The target was a bacterial VOC family protein, with this sequence: MSDGIGFIGFRTDRFDSMVRLFRDLIGLEVIRETAGATWFRLGTDAELHVYADADPDHAFFTTGPVVGLRVDDVDATRARLEADGLEMLTAIERSATAAWCHFRGPDGTVLEIIGPARR

The starting antibody Fv, numbered sequentially along each chain, was: VH: QVQLQQSGPRLVRPSQTLSLTCAISGDSITKSFVEWSWIRQSPSRGLEWLGRTYPRSSGSNKYAVSVESRITVNPDTSRNQFTLQLNSVTPEDTALYYCARDHFSRSFSDPDLYWGQGTLVTVSS VL: QSALTQPASVSGSPGQSITISCTGTSSDVGYYSSVHWYQQHPDKAPKVLLYEVSKRPSGVSSRFSGSKSGNTASLTISGLQAEDQADYHCQSYAKNNKWVFGGGTKLTVL

Structure prediction before any mutation:
């Protein structure tokens, strides 16, 4: 498992322009795309997502780009964050291969932890 | 485990409406980043994607141009299922119909793609 | 949505390698890295063989490999075996996450 950044998420009212920036000017590979979300490959182990501001699932992305940091155990890390009194913004979301959740750091910054689906 | 169980009639008369149901177990139809599709297969046309619903975003249904005037895909969140309605069928709509779950989350290993078992529908007098 | 172009049939002898092409456009195969391949035996549903061009699901042999260049994705089967006789379908995405399938390729093992 790689350390570091596993996710970067943008919420923007300039959706088409931001997608063009990443796709055409920076040259990131597009994984998938819906009307309100475009997902880019970021190296071997990370993704960069652009969400339109109308996306209800990411309305809480209000403090600039959301960085998702890799952790070995998302469940245990979330418990430590919550025990420290930080605001948890979501439950743990899971796919076949990954788990992640969102929280506010001490300064209000929206952040994510992401890791293996089970640990 | 996620499973898709299809049901519906196997014989439909021309000009009637073909109606199929896909019941979902092991997951919620409203799960984020999951789209629910119908696909059909015939010897003459191979695999054809017909359309999909994304219940998290109203008005986001998309349909293949070839059937868009006749097709509706409806989620039913209370029963955790989704349906295909294809109006004004002809014998050319005879095909094996599949439903599918397409989860495009943060996956770097296995695809999160599930297909139903298939339902052969014959359109005939 | 235009179908992706696959050869209608390919054949090979056991032990050989074969390649099946899947040609689309810059708006589908040439745009998205989410190009999938399905293997379909007679009377069975299609089964995911490769996803995102070259990734193998658990349980799929390393004899199956995939690549993409420009608007064309390719499936290569090395060390051909009798069990590989099947139909092979490619699938890409198009605008608004619609699906586009290839016409399918019948592989005959001689």
């Amino acid at each position: 498992m790689s350390d570091g950044i596993g996710f970067i998420g943008f919420r923007t009212d300039r959706f088409d322009s931001m997608v063009r920036l990443f796709r055409d000017l920076i040259g990131l590979e597009v994984i998938r795309e819906t009307a309100g979300a475009t997902w880019f490959r970021l190296g071997t182990d990370a993704e960069l997502h652009v969400y339109a501001d109308a996306d209800p699932d990411h309305a809480f992305f209000t403090t600039g780009p959301v960085v998702g940091l890799r952790v070995d155990d998302v469940d245990a890390t979330r418990a430590r964050l919550e025990a420290d009194g930080l605001e948890m913004l979501t439950a743990i979301e899971r796919s076949a291969t990954a788990a992640w959740c969102h929280f506010r750091g001490p300064d209000g910054t929206v952040l994510e932890i992401i890791g293996p689906a089970r640990r | 485990q996620v499973q898709l169980q299809q049901s519906g009639p196997r014989l439909v008369r021309p000009s009637q409406t073909l109606s199929l149901t896909c019941a979902i177990s092991g997951d919620s139809i409203t799960k984020s980043f999951v789209e629910w599709s119908w696909i059909r297969q015939s010897p003459s046309r191979g695999l054809e994607w017909l359309g999909r619903t994304y219940p998290r975003s109203s008005g986001s249904n998309k349909y293949a141009v070839s059937v868009e005037s006749r097709i509706t895909v409806n989620p039913d969140t209370s029963r955790n299922q989704f349906t295909l309605q294809l109006n004004s069928v002809t014998p050319e709509d005879t095909a094996l119909y599949y439903c599918a779950r397409d989860h495009f989350s943060r996956s770097f290993s296995d695809p999160d793609l599930y297909w139903g078992q298939g339902t052969l529908v014959t359109v005939s007098s | 949505q235009s179908a992706l172009t696959q050869p209608a049939s390919v054949s090979g002898s056991p032990g050989q390698s074969i390649t099946i092409s899947c040609t689309g456009t810059s708006s589908d195969v040439g745009y998205y890295s989410s190009v999938h391949w399905y293997q379909q035996h007679p009377d069975k549903a299609p089964k995911v063989l490769l996803y995102e061009v070259s990734k193998r699901p658990s349980g799929v042999s390393s004899r199956f490999s995939g690549s993409k260049s420009g608007n064309t994705a390719s499936l290569t089967i090395s060390g051909l075996q009798a069990e590989d006789q099947a139909d092979y379908h490619c699938q890409s995405y198009a605008k608004n996450n619609k699906w586009v399938f290839g016409g399918g390729t019948k592989l005959t093992v001689l």

Every structure and every judgment of binding here was predicted by computer, and none was measured.

Our first design carried heavy-chain H103D, in CDR-H3, where the histidine had rested against target S95. Predicted binding was stronger, and this became the working design. The aspartate only grazed target S95 and A96, but hydrogen bonds appeared elsewhere, from heavy-chain S32 to target D57 and, through backbone, between heavy-chain F104 and target W39. The smaller side chain may have let the loops settle.

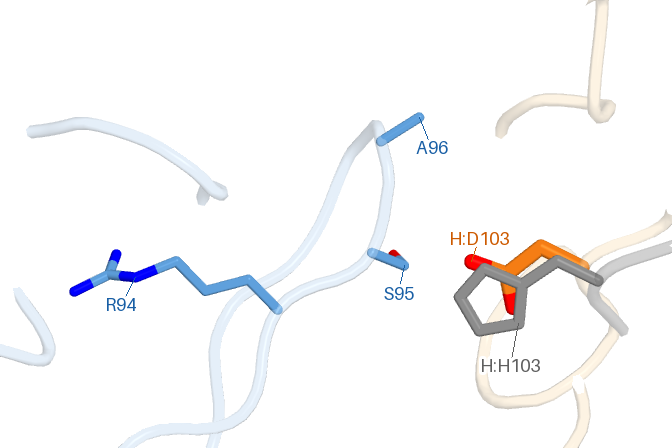
Heavy-chain H103D, with the old side chain in gray, the new one in orange, and target R94, S95 and A96 in blue. Only one of the repeated predictions is pictured each time, with dashes for its possible hydrogen bonds; a bond that most other predictions lack is treated as absent in the text.

Further along that loop, heavy-chain S107R replaced a serine that just brushed target E47. The prediction hardly moved, so the serine stayed. The arginine lay near target R32, and the like charges may have cancelled any benefit of its longer reach.

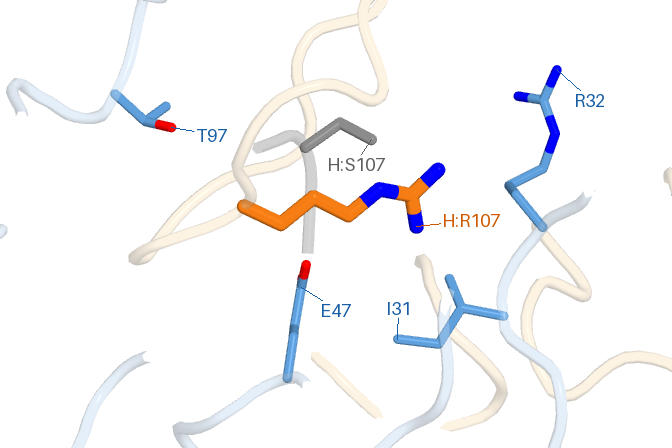
Heavy-chain S107R beside target I31, R32, E47 and T97.

Next door, heavy-chain F108N removed a ring that made only glancing contact with target D45 and E47. This design was about level by the score and was set aside. The asparagine hydrogen-bonded to target T97, backbone included, but such bonds may do little more than replace those made with water.

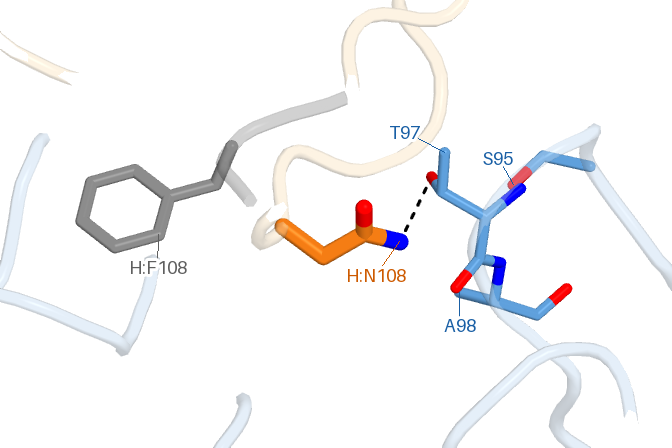
Heavy-chain F108N near target S95, T97 and A98, with the old binder laid onto the new pose.

Now to a pair of mutations, light-chain S34E in CDR-L1 and K55N in CDR-L2. The serine had hydrogen-bonded to the backbone of target I31 and sat against I31 and R32, while the lysine scarcely reached target T44. Together they brought a large predicted loss, and the antibody could no longer be placed reliably. Glutamate may have been too big for the serine's niche, though neither mutation was tested alone.

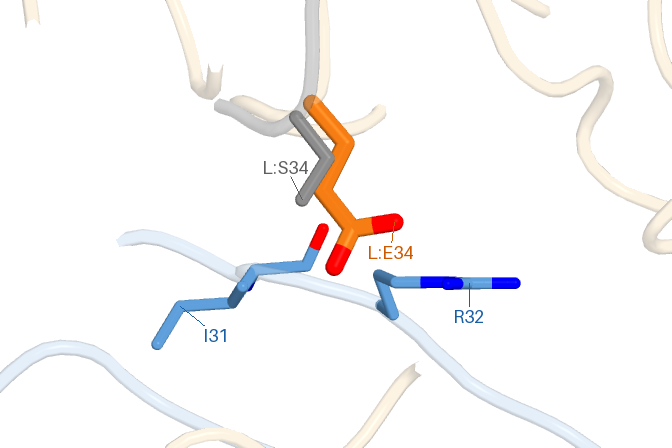
Light-chain S34E by target I31 and R32, with the variant laid onto the earlier design's pose.

Back in CDR-H3, heavy-chain R106Q changed an arginine that lay against target F7 and W100 and formed a salt bridge with E112. It came out far behind in the prediction, with no dependable structure to inspect. Glutamine is shorter and neutral, so it probably gave up both the charge pairing and much of the aromatic contact.

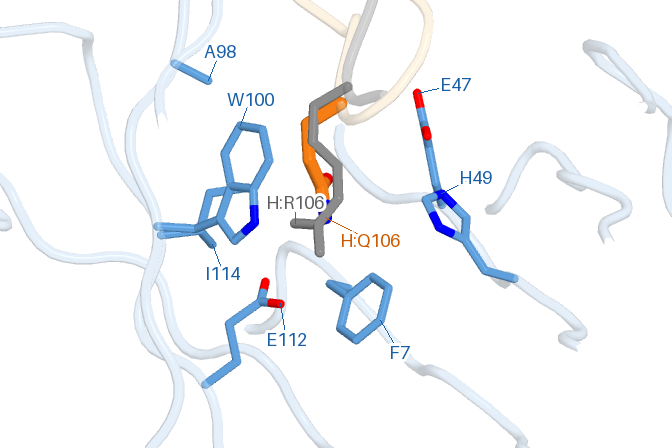
Heavy-chain R106Q among target F7, H49, W100 and E112.

What about light-chain Y93E, in CDR-L3? The tyrosine had leaned on target R32 and hydrogen-bonded to it. Predicted binding was much weaker, and the binding mode was uncertain. You might expect an acid to suit an arginine, but the ring's reach and flat face apparently mattered more.

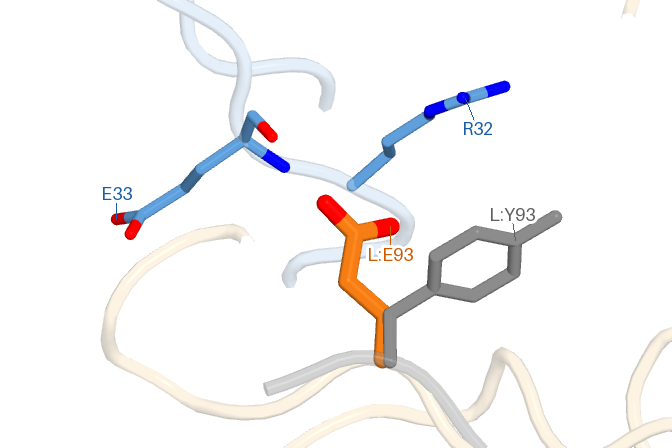
Light-chain Y93E next to target R32 and E33.

Heavy-chain F104Q altered the CDR-H3 phenylalanine nestled among target R32, T34 and W39, which also had that backbone hydrogen bond to W39. The design was far inferior by the score and yielded no trustworthy complex. A flexible, polar amide was presumably a poor substitute for a ring between arginine and tryptophan.

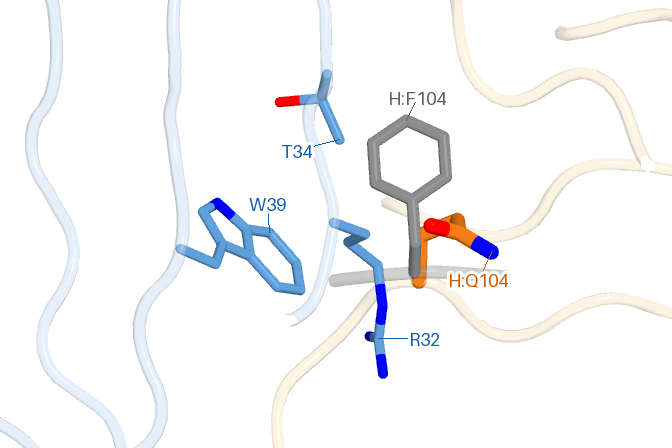
Heavy-chain F104Q with target R32, T34 and W39.

In CDR-L1, light-chain Y32R replaced a tyrosine that covered target V30 and E33 and hydrogen-bonded to the latter. The predicted loss was large. With the placement unresolved, we can only infer a cause: the ring was gone, and a positive charge had arrived near target R32.

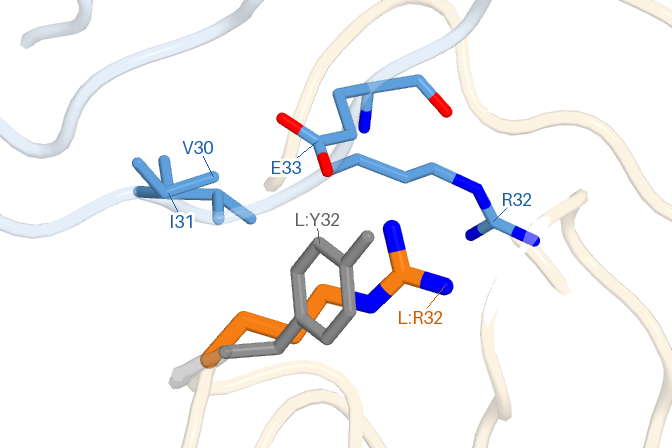
Light-chain Y32R along target V30, I31, R32 and E33.

Heavy-chain R106F returned to the arginine that touched target F7 and W100 and paired with E112. Predicted binding was weaker, so the working design still carried only heavy-chain H103D. The phenylalanine fitted against target F7, H49, W100 and I114, without a salt bridge. Its loss was milder than glutamine's, suggesting that filling this aromatic pocket did part of the job and the charge did the rest.

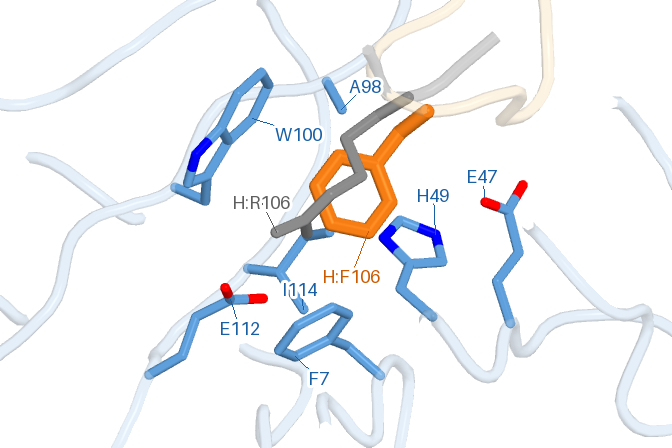
Heavy-chain R106F amid target F7, H49, W100, E112 and I114.

Heavy-chain S109W exchanged a CDR-H3 serine that had hydrogen-bonded to target T97. It came out ahead in the prediction and joined the working design. The tryptophan reached target M1, A98, G115 and P116. Meanwhile, light-chain S33 met target E29, and light-chain K55 hydrogen-bonded to the backbone of target T44. Covering a largely nonpolar patch probably outweighed the serine's lost bond.

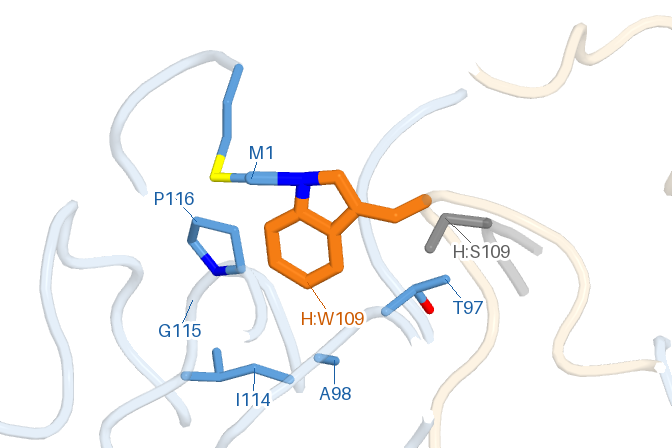
Heavy-chain S109W with target M1, T97, A98, G115 and P116.

Over in CDR-H1, heavy-chain E35D shortened a glutamate that formed a salt bridge with target R32. Predicted binding was essentially unchanged, and the glutamate was kept. The aspartate had no lasting contact with the target. Either the bridge was dispensable, or a new one between light-chain K55 and target D45 compensated.

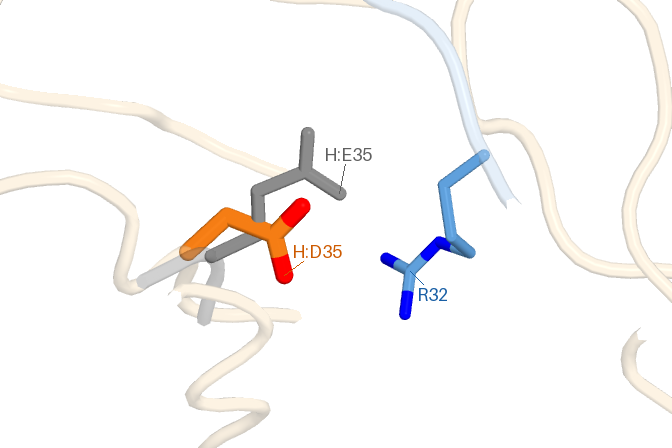
Heavy-chain E35D and target R32.

Light-chain Y93D revisited the tyrosine that held target R32 through contact and a hydrogen bond. This design fell far behind in the prediction, with no convincing docked arrangement. Both acids had now fared alike, which suggested that negative charge could not stand in for this ring.

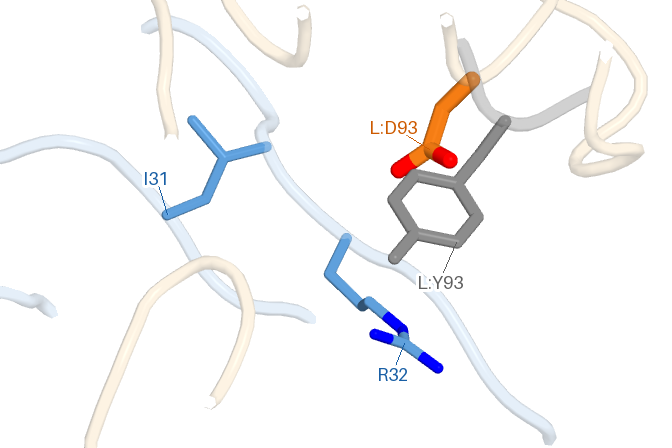
Light-chain Y93D beside target I31 and R32.

Then came light-chain Y32F and S33I together. The tyrosine had touched target V30 and E33, hydrogen-bonding to E33, while the serine had touched target E29 and bonded to the V30 backbone through both its hydroxyl and its own backbone. The pair was superior by the score, and both mutations entered the working design. The phenylalanine lay across target V30, R32 and E33. The isoleucine kept the backbone bond and contacted target E29, I31 and R41. Elsewhere, heavy-chain W109 left target P116, and light-chain K55 lost its bond to target T44. Broader nonpolar contact may have repaid the missing hydroxyls, but we cannot credit either mutation separately.

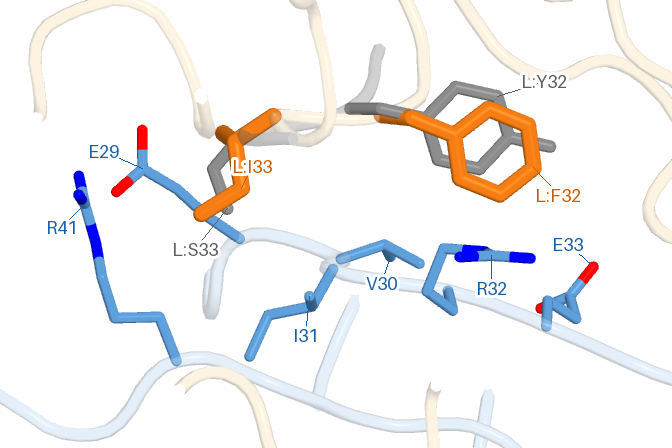
Light-chain Y32F and S33I with target E29 through E33 and R41.

Light-chain I33E put an acid in place of that isoleucine, amid target E29, I31 and R41. Predicted binding was far weaker. The glutamate preserved the backbone bond to target V30 and even formed a salt bridge with R41, but it sat close to the negative E29. Light-chain Y31 also lost hold of target R23 and V30. Repulsion and the lost contact with target I31 plausibly outweighed the bridge.

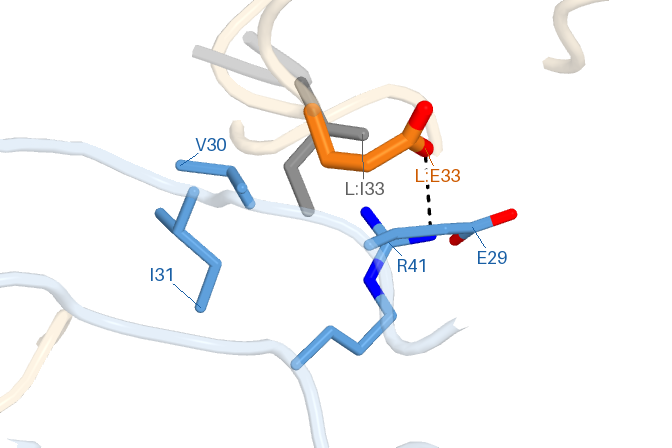
Light-chain I33E among target E29, V30, I31 and R41.

In CDR-L3, light-chain N97K removed an asparagine's hydrogen bond to target R32. The prediction was roughly a tie, and the working design stood. The lysine merely skimmed target E33, T34 and A35. Light-chain Y31 again let go of target R23 and V30, but new CDR-H3 contacts with target G6, S95 and T97 may have balanced the losses.

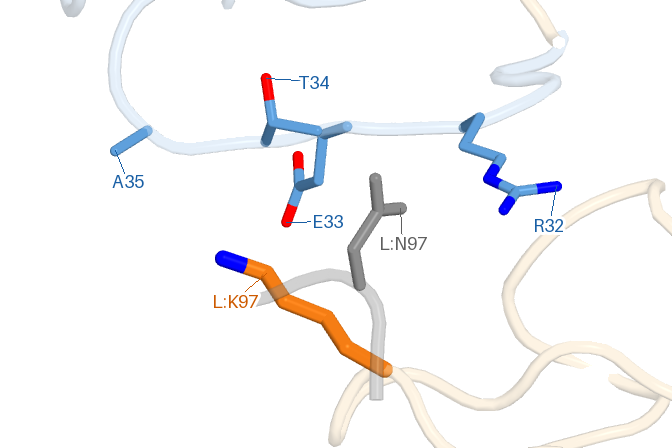
Light-chain N97K near target R32, E33, T34 and A35.

Heavy-chain R56H and R106H were made in one design. R56, in CDR-H2, had formed a salt bridge with target D57, while R106 had paired with target E112 and lain against F7, H49, W100 and I114. The result was a predicted loss. Heavy-chain H56 hydrogen-bonded to target D57, and heavy-chain H106 still touched target F7, W100 and I114, but both salt bridges were gone. Histidine's shorter, mostly neutral side chain was the likely reason, though each position's share was unknown.

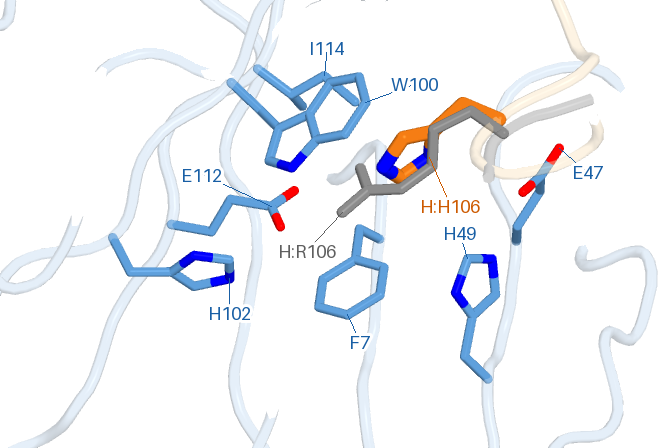
Heavy-chain R106H with target F7, H49, W100, E112 and I114.

The best design of the series therefore combined heavy-chain H103D and S109W with light-chain Y32F and S33I. It was far superior to the start by the score, and its interface was predicted with confidence. Its sequence was: VH: QVQLQQSGPRLVRPSQTLSLTCAISGDSITKSFVEWSWIRQSPSRGLEWLGRTYPRSSGSNKYAVSVESRITVNPDTSRNQFTLQLNSVTPEDTALYYCARDDFSRSFWDPDLYWGQGTLVTVSS VL: QSALTQPASVSGSPGQSITISCTGTSSDVGYFISVHWYQQHPDKAPKVLLYEVSKRPSGVSSRFSGSKSGNTASLTISGLQAEDQADYHCQSYAKNNKWVFGGGTKLTVL

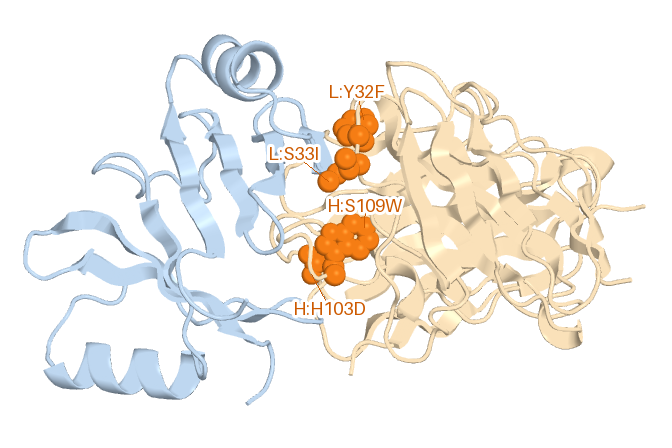
The whole final complex, with the target in pale blue, the binder in pale orange, and side chains that differ from the start as orange spheres.

So what did this target want? The predictions favored aromatic rings around target R32: phenylalanine at heavy-chain 104, tyrosine at light-chain 93, and phenylalanine or tyrosine at light-chain 32. They favored arginine at heavy-chain 106, lying against target F7 and W100 while pairing with E112. Along the backbone of target V30 and I31, the preferred arrangement had isoleucine at light-chain 33, tested alongside light-chain F32, and a small serine at light-chain 34. Aspartate at heavy-chain 103 and tryptophan at heavy-chain 109 also brought predicted gains, perhaps partly by shaping the loop, since neither was among the final design's main contacts.

The changes to avoid, by these predictions, were trading the rings around target R32 for polar or charged side chains, removing the charge at heavy-chain 106, and putting an acid beside target E29. An extra hydrogen bond or salt bridge did not guarantee stronger predicted binding, and the side chain also had to suit its neighbors.